# Interface edits in a minibinder against a DUF4375 domain-containing protein

The target was a bacterial DUF4375 domain-containing protein.

Target sequence: MDLRPTLQPSKIDEELAARLAELAAKIDGARPGEWEEWLAEFNNLASTSIPFGHFQGIYGGEDHIDWVRRILHEEQTTPAEDVTREELIEIVCRAMPENGYADHQAYMEILDKNVPRPDASNLIFYPPDYDAATNTWADGRMMGEYDPTPEQIVDWALQPDPRNAEQ

Starting binder sequence: RRLLIVSAYENKKRNRLVIFFIFDDQPETVYQLVITDDADGRISVRLRRVRYEDFADLVELALARQ

Co-folded model of the target and the binder:
């Protein structure tokens, strides 16, 4: 299924991304007194308010350029109007890591911005009734068996989550 | 700082390893690490914060056991 442009990852200004990655690399591990100007420039250029501490340790998990690309995708992702269930199902299909879309993490962000459930992309990995103490769901099923359809994920994501709201 | 595992599981149907952890100096921030074999044989890694309230009891247990 083709998705309309507002439901696809935005094209990234790669010159901006490279500049931001250079700044992020300087901020990551910076000593006191070294980082305030770099942080201010990063947040001004990216239109973000990321605190110094969130830059620390990025390299341990991913390259700074990839981290920056995620930030830029998030900043450019806005809710679309009149999103259909069928469109959301396709977004979930593209967001699932196993389906091989290089930008699947951007599709997780698009899902999260277009449904009422907070952090709905987490449903790819665990269900609403996940019991972390036992790693079970659905009244005792093991998480090794967790394999929802994209349709089921969308149906959960479209609920405003009244059970979590009661908390 | 120490990394403390809060919970972890393997989803063999999806070839995923999912790890929930904290850093002991910031226990209110729970991270999810997902490691997946994707369709082209590459390893996909995702790190994201998750809802503390879903893990609070396990966070306290992890802190008590260190």
């Amino acid at each position: 299924m083709d998705l309309r442009p507002t439901l696809q990852p935005s094209k990234i200004d790669e010159e901006l991304a490279a500049r931001l990655a250079e700044l992020a690399a300087k901020i990551d591990g910076a000593r006191p007194g070294e980082w305030e100007e770099w942080l201010a420039e990063f947040n001004n250029l990216a239109s973000t308010s990321i605190p110094f501490g969130h830059f620390q340790g990025i390299y341990g998990g991913e390259d700074h350029i990839d981290w920056v690309r995620r930030i830029l995708h998030e900043e450019q992702t806005t809710p679309a109007e009149d999103v259909t269930r069928e469109e959301l199902i396709e977004i979930v299909c593209r967001a699932m890591p196993e389906n091989g879309y290089a930008d699947h993490q951007a599709y997780m962000e698009i899902l999260d911005k277009n449904v009422p459930r907070p952090d709905a992309s987490n449903l790819i990995f665990y269900p609403p009734d996940y019991d972390a103490a036992t790693n079970t769901w659905a009244d005792g099923r093991m998480m090794g068996e967790y394999d929802p359809t994209p349709e089921q994920i969308v149906d959960w994501a479209l609920q405003p989550d009244p059970r979590n709201a009661e908390q | 700082r120490r990394l403390l595992i809060v919970s972890a599981y393997e989803n063999k149907k999806r070839n995923r390893l999912v790890i929930f952890f904290i850093f002991d100096d910031q226990p209110e921030t729970v991270y999810q690490l997902v490691i997946t074999d994707d369709a082209d044989g590459r390893i996909s890694v995702r790190l994201r914060r998750v809802r503390y309230e879903d893990f609070a009891d396990l966070v306290e247990l992890a802190l008590a056991r260190q």

All structures and effects described here come from a predictive model, not from measurement, and real binding may differ.

1. The edit Y9->R, in the binder's first strand, sharply decreased predicted affinity. The tyrosine had hydrogen-bonded to the backbone of target F125 while resting against target Y130, N135 and M143. With arginine, the binder could not be placed reliably on the target. A flexible, charged chain probably could not replace a ring that both fills space and positions a hydroxyl group. The starting sequence remained the working design.

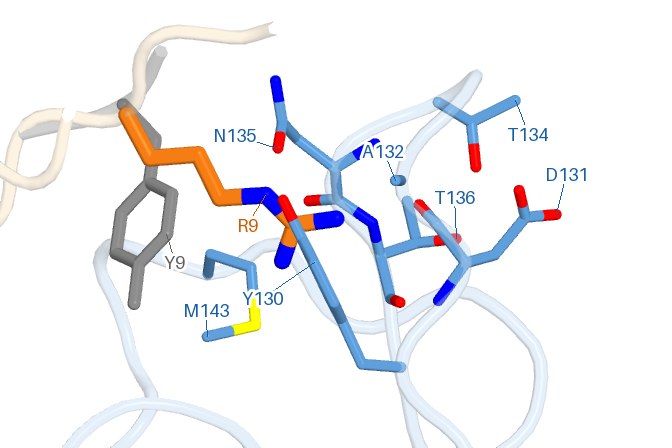
Y9->R on the earlier pose, with the old side chain gray, the new one orange and target residues, including Y130, N135 and M143, blue. In every panel, a dashed line is a polar contact in that particular model; the text counts only contacts that most of the models share.

2. With F55->E, in the binder's helix, predicted affinity decreased greatly. The phenylalanine had lain against target Y130 and A132, and the variant had no dependable binding arrangement. Glutamate is costly to remove from water, which likely made it a poor match for this largely nonpolar patch.

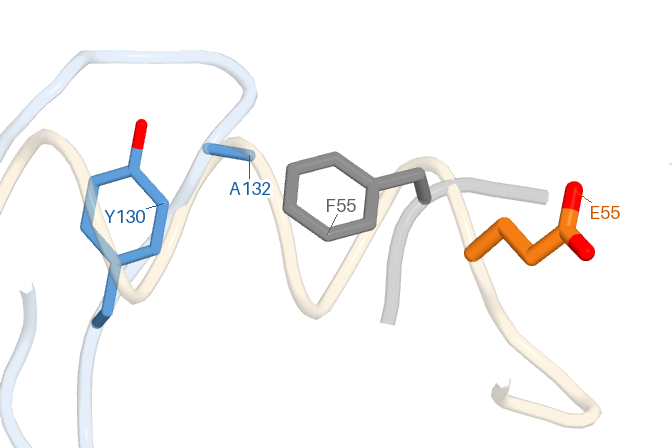
F55->E overlaid on the earlier pose, beside target Y130 and A132.

3. Combining Y9->V in the first strand with R48->K in the fourth decreased predicted affinity. Of the tyrosine's partners, valine reached only target M143. Binder R48 had formed salt bridges with target D112 and D119 and a hydrogen bond with S121, whereas lysine kept only the D119 bridge. Binder S7 and A8 also lost hydrogen bonds. Either edit could account for the decrease.

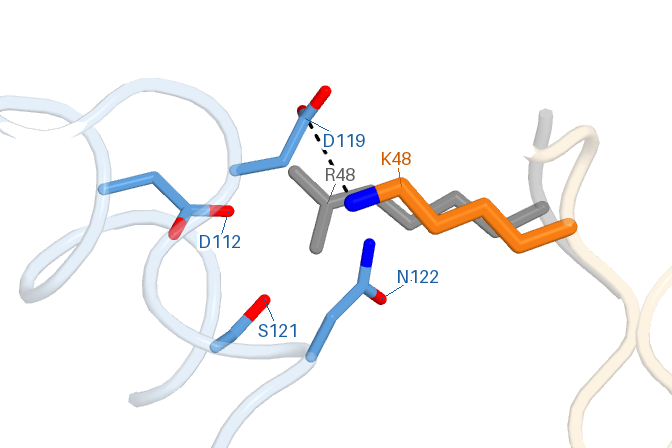
R48->K with target D112, D119, S121 and N122.

4. The fourth-strand edit R46->D produced a large increase in predicted affinity. Arginine had leaned on target M108 and F125 without a partner for its charge. Aspartate instead hydrogen-bonded to H104 and Q105 on a target helix, suggesting that a short hydrogen-bond acceptor suited this site better. Elsewhere, binder Q32 met target F125, and binder R48 and D54 gained hydrogen bonds to target N122 and Y126, respectively. This variant became the working design.

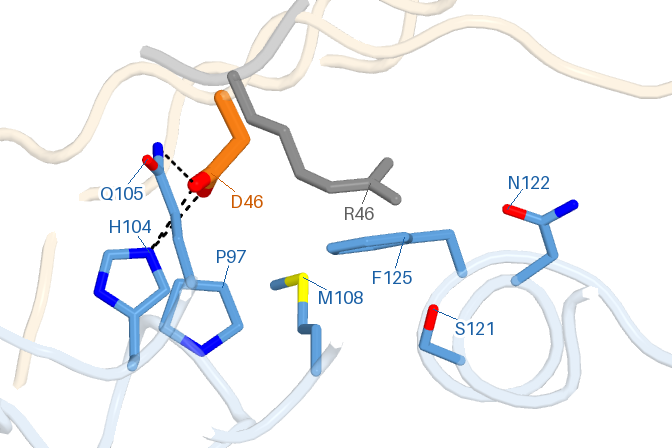
R46->D among target residues including H104, Q105, M108 and F125.

5. Together, T36->A in the third strand and R48->V in the fourth decreased predicted affinity steeply. Threonine had touched target P97 and E98, while arginine had paired with target D112 and hydrogen-bonded to S121 and N122. The model found no convincing placement for the variant. Valine cannot make those polar bonds, though its effect could not be separated from that of the alanine.

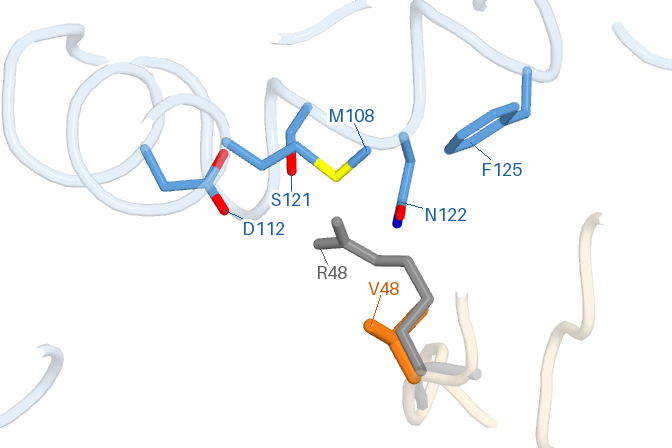
R48->V on the earlier pose, near target D112, S121 and N122.

6. Made alone, R48->L caused a large decrease in predicted affinity and left the binder's position uncertain. Leucine can mimic arginine's hydrocarbon stem, but not the charged tip that had engaged target D112, S121 and N122. This isolated edit suggested that the tip was what mattered.

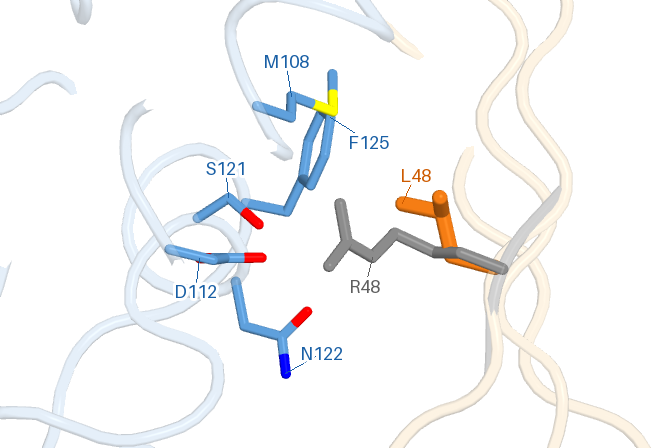
R48->L on the earlier pose, with target M108, D112, S121, N122 and F125.

7. Predicted affinity decreased greatly when E10->H, in the first strand, accompanied R48->N. Binder E10 had only grazed target M143 and G144, and the variant gave no reliable complex. Asparagine is polar, but it is short and cannot form a salt bridge with target D112. That loss was the likelier cause, although the histidine may have contributed.

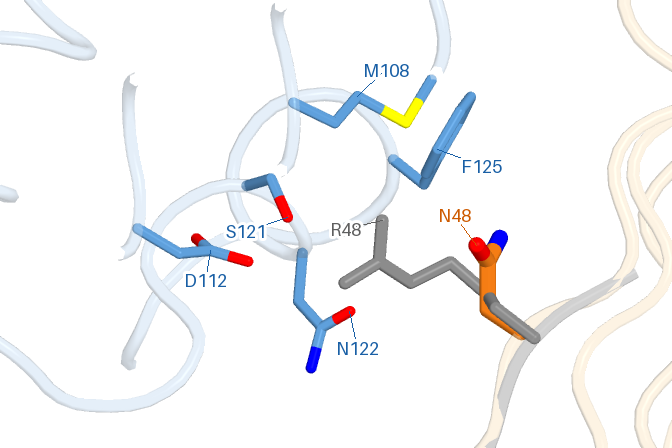
R48->N overlaid on the earlier pose, facing target D112, S121 and N122.

8. The edit K12->P, in the loop after the binder's first strand, strongly decreased predicted affinity. Lysine had made only glancing contact with target G144, so its contacts did not explain why no clear binding mode remained. Proline restricts the backbone and lacks an amide hydrogen, and it may have distorted the loop that presents binder K13 and R14.

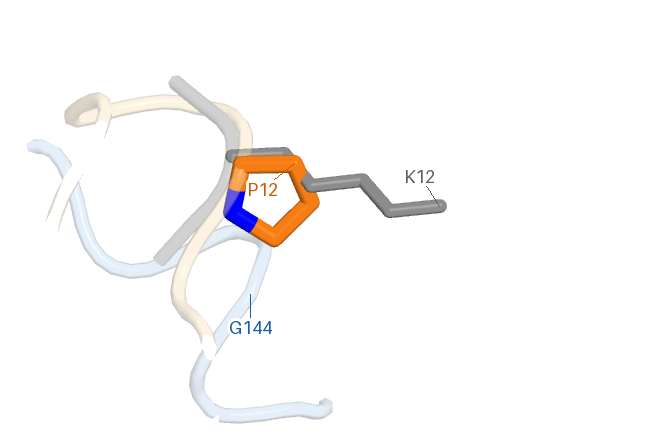
K12->P on the earlier pose, next to target G144.

9. A variant carrying N11->S in the first strand and D54->T in the helix showed decreased predicted affinity. Serine lost the asparagine's hydrogen bond to the backbone of target Y146. Aspartate had hydrogen-bonded to target Y126 and formed a salt bridge with R163, whereas neutral threonine bonded to target D119. The binder shifted, gaining contacts with target F125 and D147 while its Y9 left target Y130 and N135. Neither edit could be blamed alone.

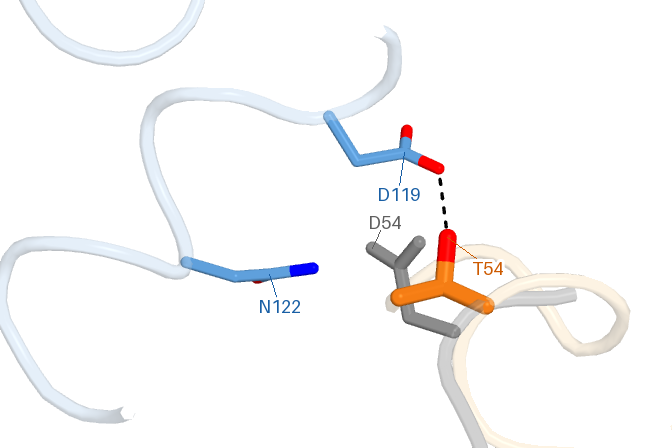
D54->T near target D119 and N122, with the old binder laid onto the new pose.

10. A large decrease in predicted affinity followed the loop edit R14->F. Arginine had formed salt bridges with target E98 and D147 and a hydrogen bond to the backbone of P148. With phenylalanine, the model could not settle on a pose, probably because a nonpolar ring offered this acidic patch neither charge nor hydrogen-bond donors.

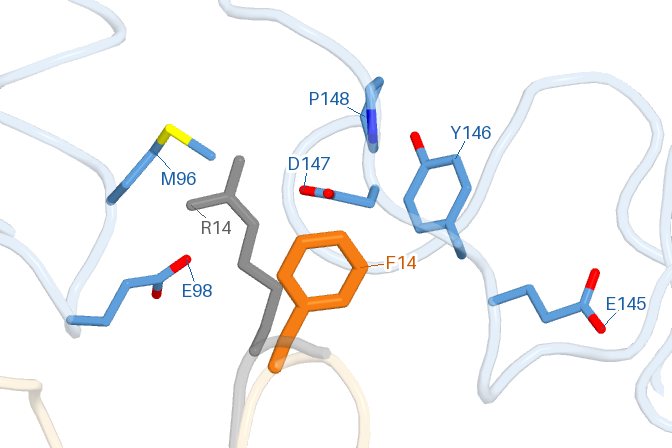
R14->F on the earlier pose, among target residues including E98, D147 and P148.

11. Pairing A8->S in the first strand with R16->N in the second decreased predicted affinity. The backbone hydrogen bond from binder position 8 to target N135 disappeared. Binder R16 had paired with target E98, bonded to the I124 backbone and lain against F125, but the shorter asparagine held no lasting contact. Binder R14 took over the I124 bond and lost its salt bridge to target D147, apparently an incomplete repair. The two edits' shares remained unresolved.

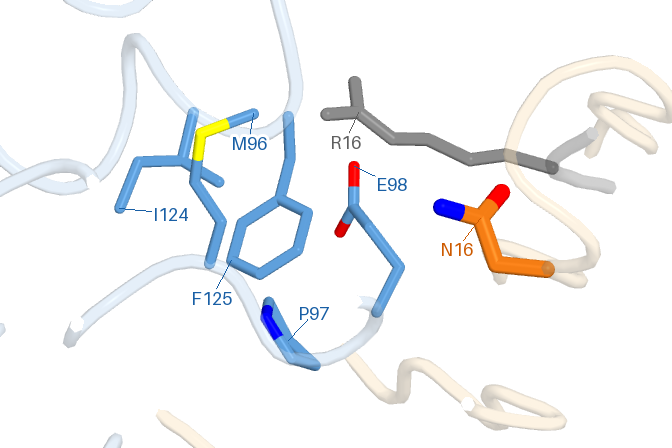
R16->N with target M96, P97, E98, I124 and F125.

12. Predicted affinity decreased with Y9->T and R16->Q, on the binder's first and second strands. Threonine hydrogen-bonded to target N135 and touched M143, but no longer reached F125 or Y130. Glutamine made only a hydrogen bond to target E98 in place of the salt bridge, and binder R14 again picked up the target I124 backbone. Both replacements seemed too short to cover the original sites, though neither was tested alone.

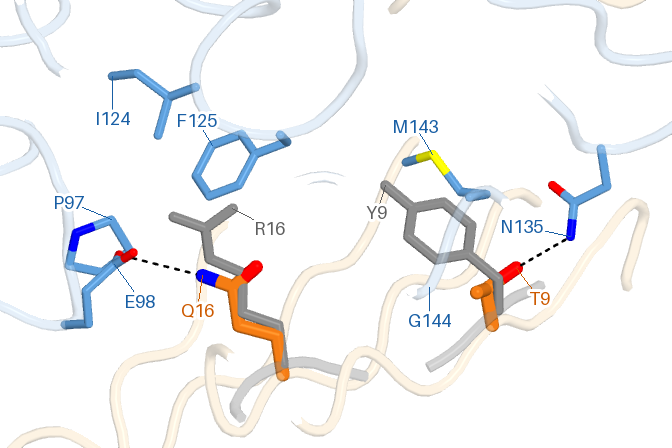
Y9->T and R16->Q with target residues including E98, F125, N135 and M143.

13. The edit R48->F decreased predicted affinity by a wide margin. The binder adopted a different pose, with phenylalanine against target R31 and P32 instead of the arginine's partners, target D112, S121 and N122. As with leucine, nonpolar bulk appeared unable to replace the polar bonds that held the fourth strand in place.

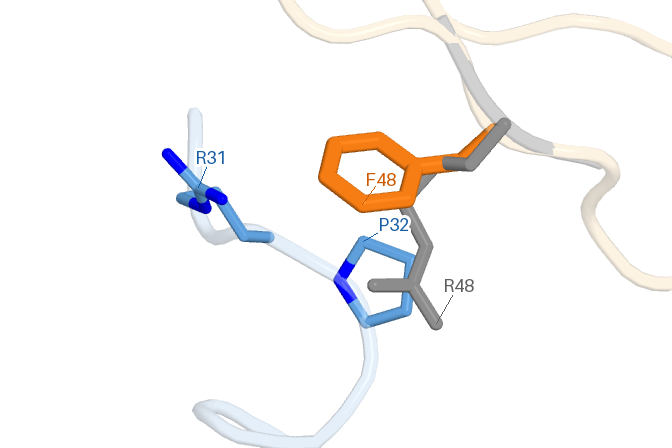
R48->F beside target R31 and P32, with the old binder laid onto the new pose.

14. Introducing N11->F into the first strand decreased predicted affinity. The ring lay against target M143, G144 and Y146, but the hydrogen bond to the Y146 backbone was gone. Binder S7 and A8 lost hydrogen bonds too, and binder Y9 parted from target Y130. The added bulk may have disturbed the fit along the strand.

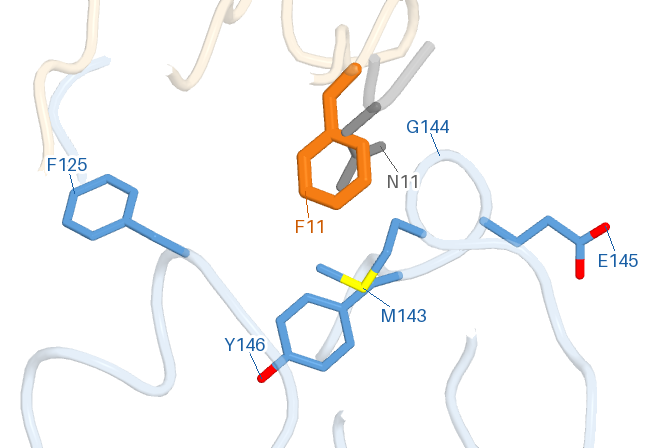
N11->F with target residues including M143, G144 and Y146.

15. With D37->R in the third strand and L58->A in the helix, predicted affinity increased. Neither residue at binder position 37 made a persistent target contact, and alanine touched target A132 and A133 as leucine had. Elsewhere, target D147 gained a hydrogen bond from binder N11 and a salt bridge from binder K13. Binder S7 switched its hydrogen bonding from target A132 and N135 to Y130, which binder Y9 no longer touched. A small resettling may explain the gain, but neither edit could be credited alone. Both joined R46->D in the working design.

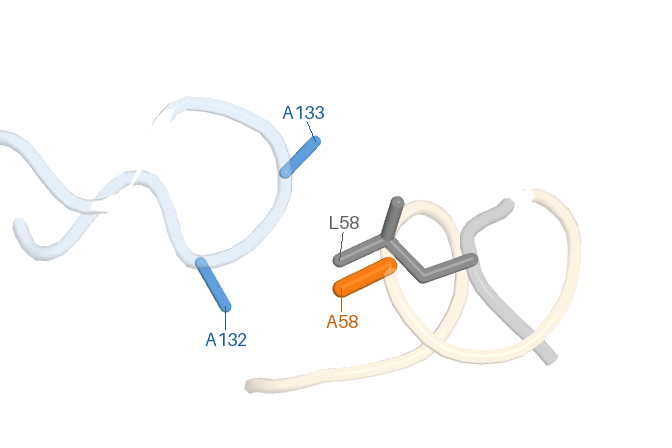
L58->A beside target A132 and A133.

16. The third-strand edit V34->W decreased predicted affinity. Tryptophan kept valine's contact with target F125 and also reached P97, and binder R48 gained a hydrogen bond to target N122. However, binder N11 lost its bond to target D147, while target E98 lost its salt bridge with binder R14 and its contact with binder D38. The large ring may have crowded this polar network.

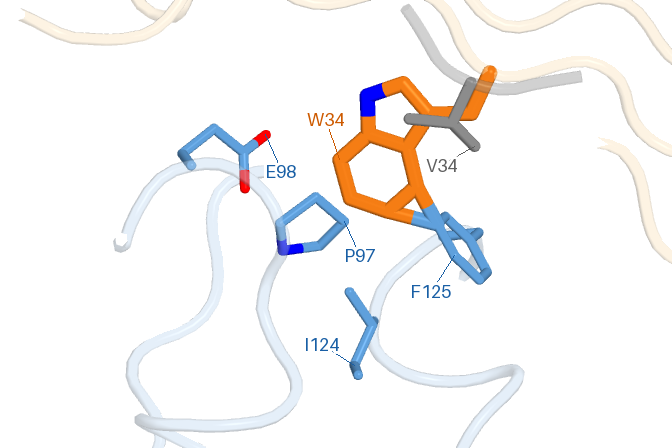
V34->W with target P97, E98, I124 and F125.

17. After S7->A, in the first strand, predicted affinity was essentially unchanged. Serine's hydrogen bond to target Y130 was lost, and alanine merely brushed target Y130, A132 and N135. The bond was probably worth little, as can happen when water satisfies a hydroxyl equally well. The working design kept its serine.

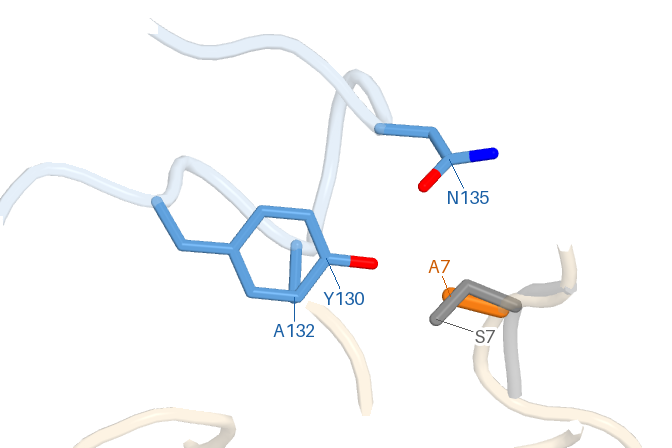
S7->A with target Y130, A132 and N135.

The best design overall was variant 15, which carried D37->R, R46->D and L58->A. Its interface was modelled with confidence, and its predicted affinity was far above that of the starting binder.

Final binder sequence: RRLLIVSAYENKKRNRLVIFFIFDDQPETVYQLVITRDADGRISVDLRRVRYEDFADAVELALARQ

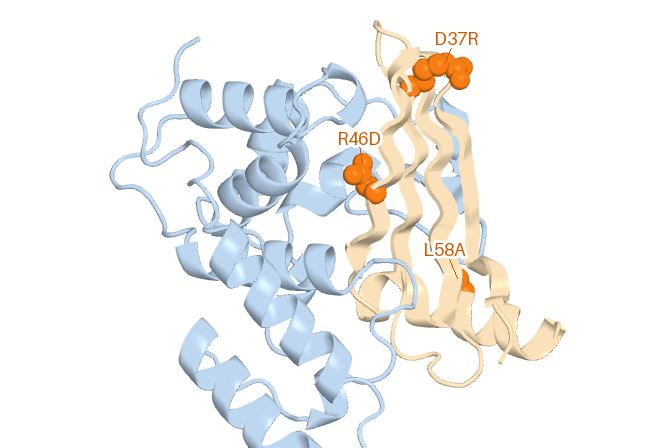
The final complex, with the target pale blue, the binder pale orange and the side chains changed by D37->R, R46->D and L58->A as orange spheres.

For this target, the predictions favored long, positively charged side chains facing the acidic sites: binder R48 at target D112 and S121, binder R14 at target E98 and D147, and, on evidence from paired edits only, binder R16 at target E98 and I124. Positive charge did not suit every site, since at binder position 46 they strongly preferred an aspartate that bonded to target H104 and Q105.

They also favored aromatic rings at binder positions 9 and 55, the first against target F125 and M143 and the second against target Y126, Y130 and A132. A hydrogen-bonding asparagine suited binder position 11, and a compact valine suited position 34. Arginine at 37 and alanine at 58 were favored as a pair, while position 7 accepted serine or alanine. The changes to avoid were charges in place of the aromatic rings, shorter or nonpolar substitutes for binder R14, R16 and R48, proline at position 12, and bulky rings at 11 or 34, which added surface contact while polar bonds were lost.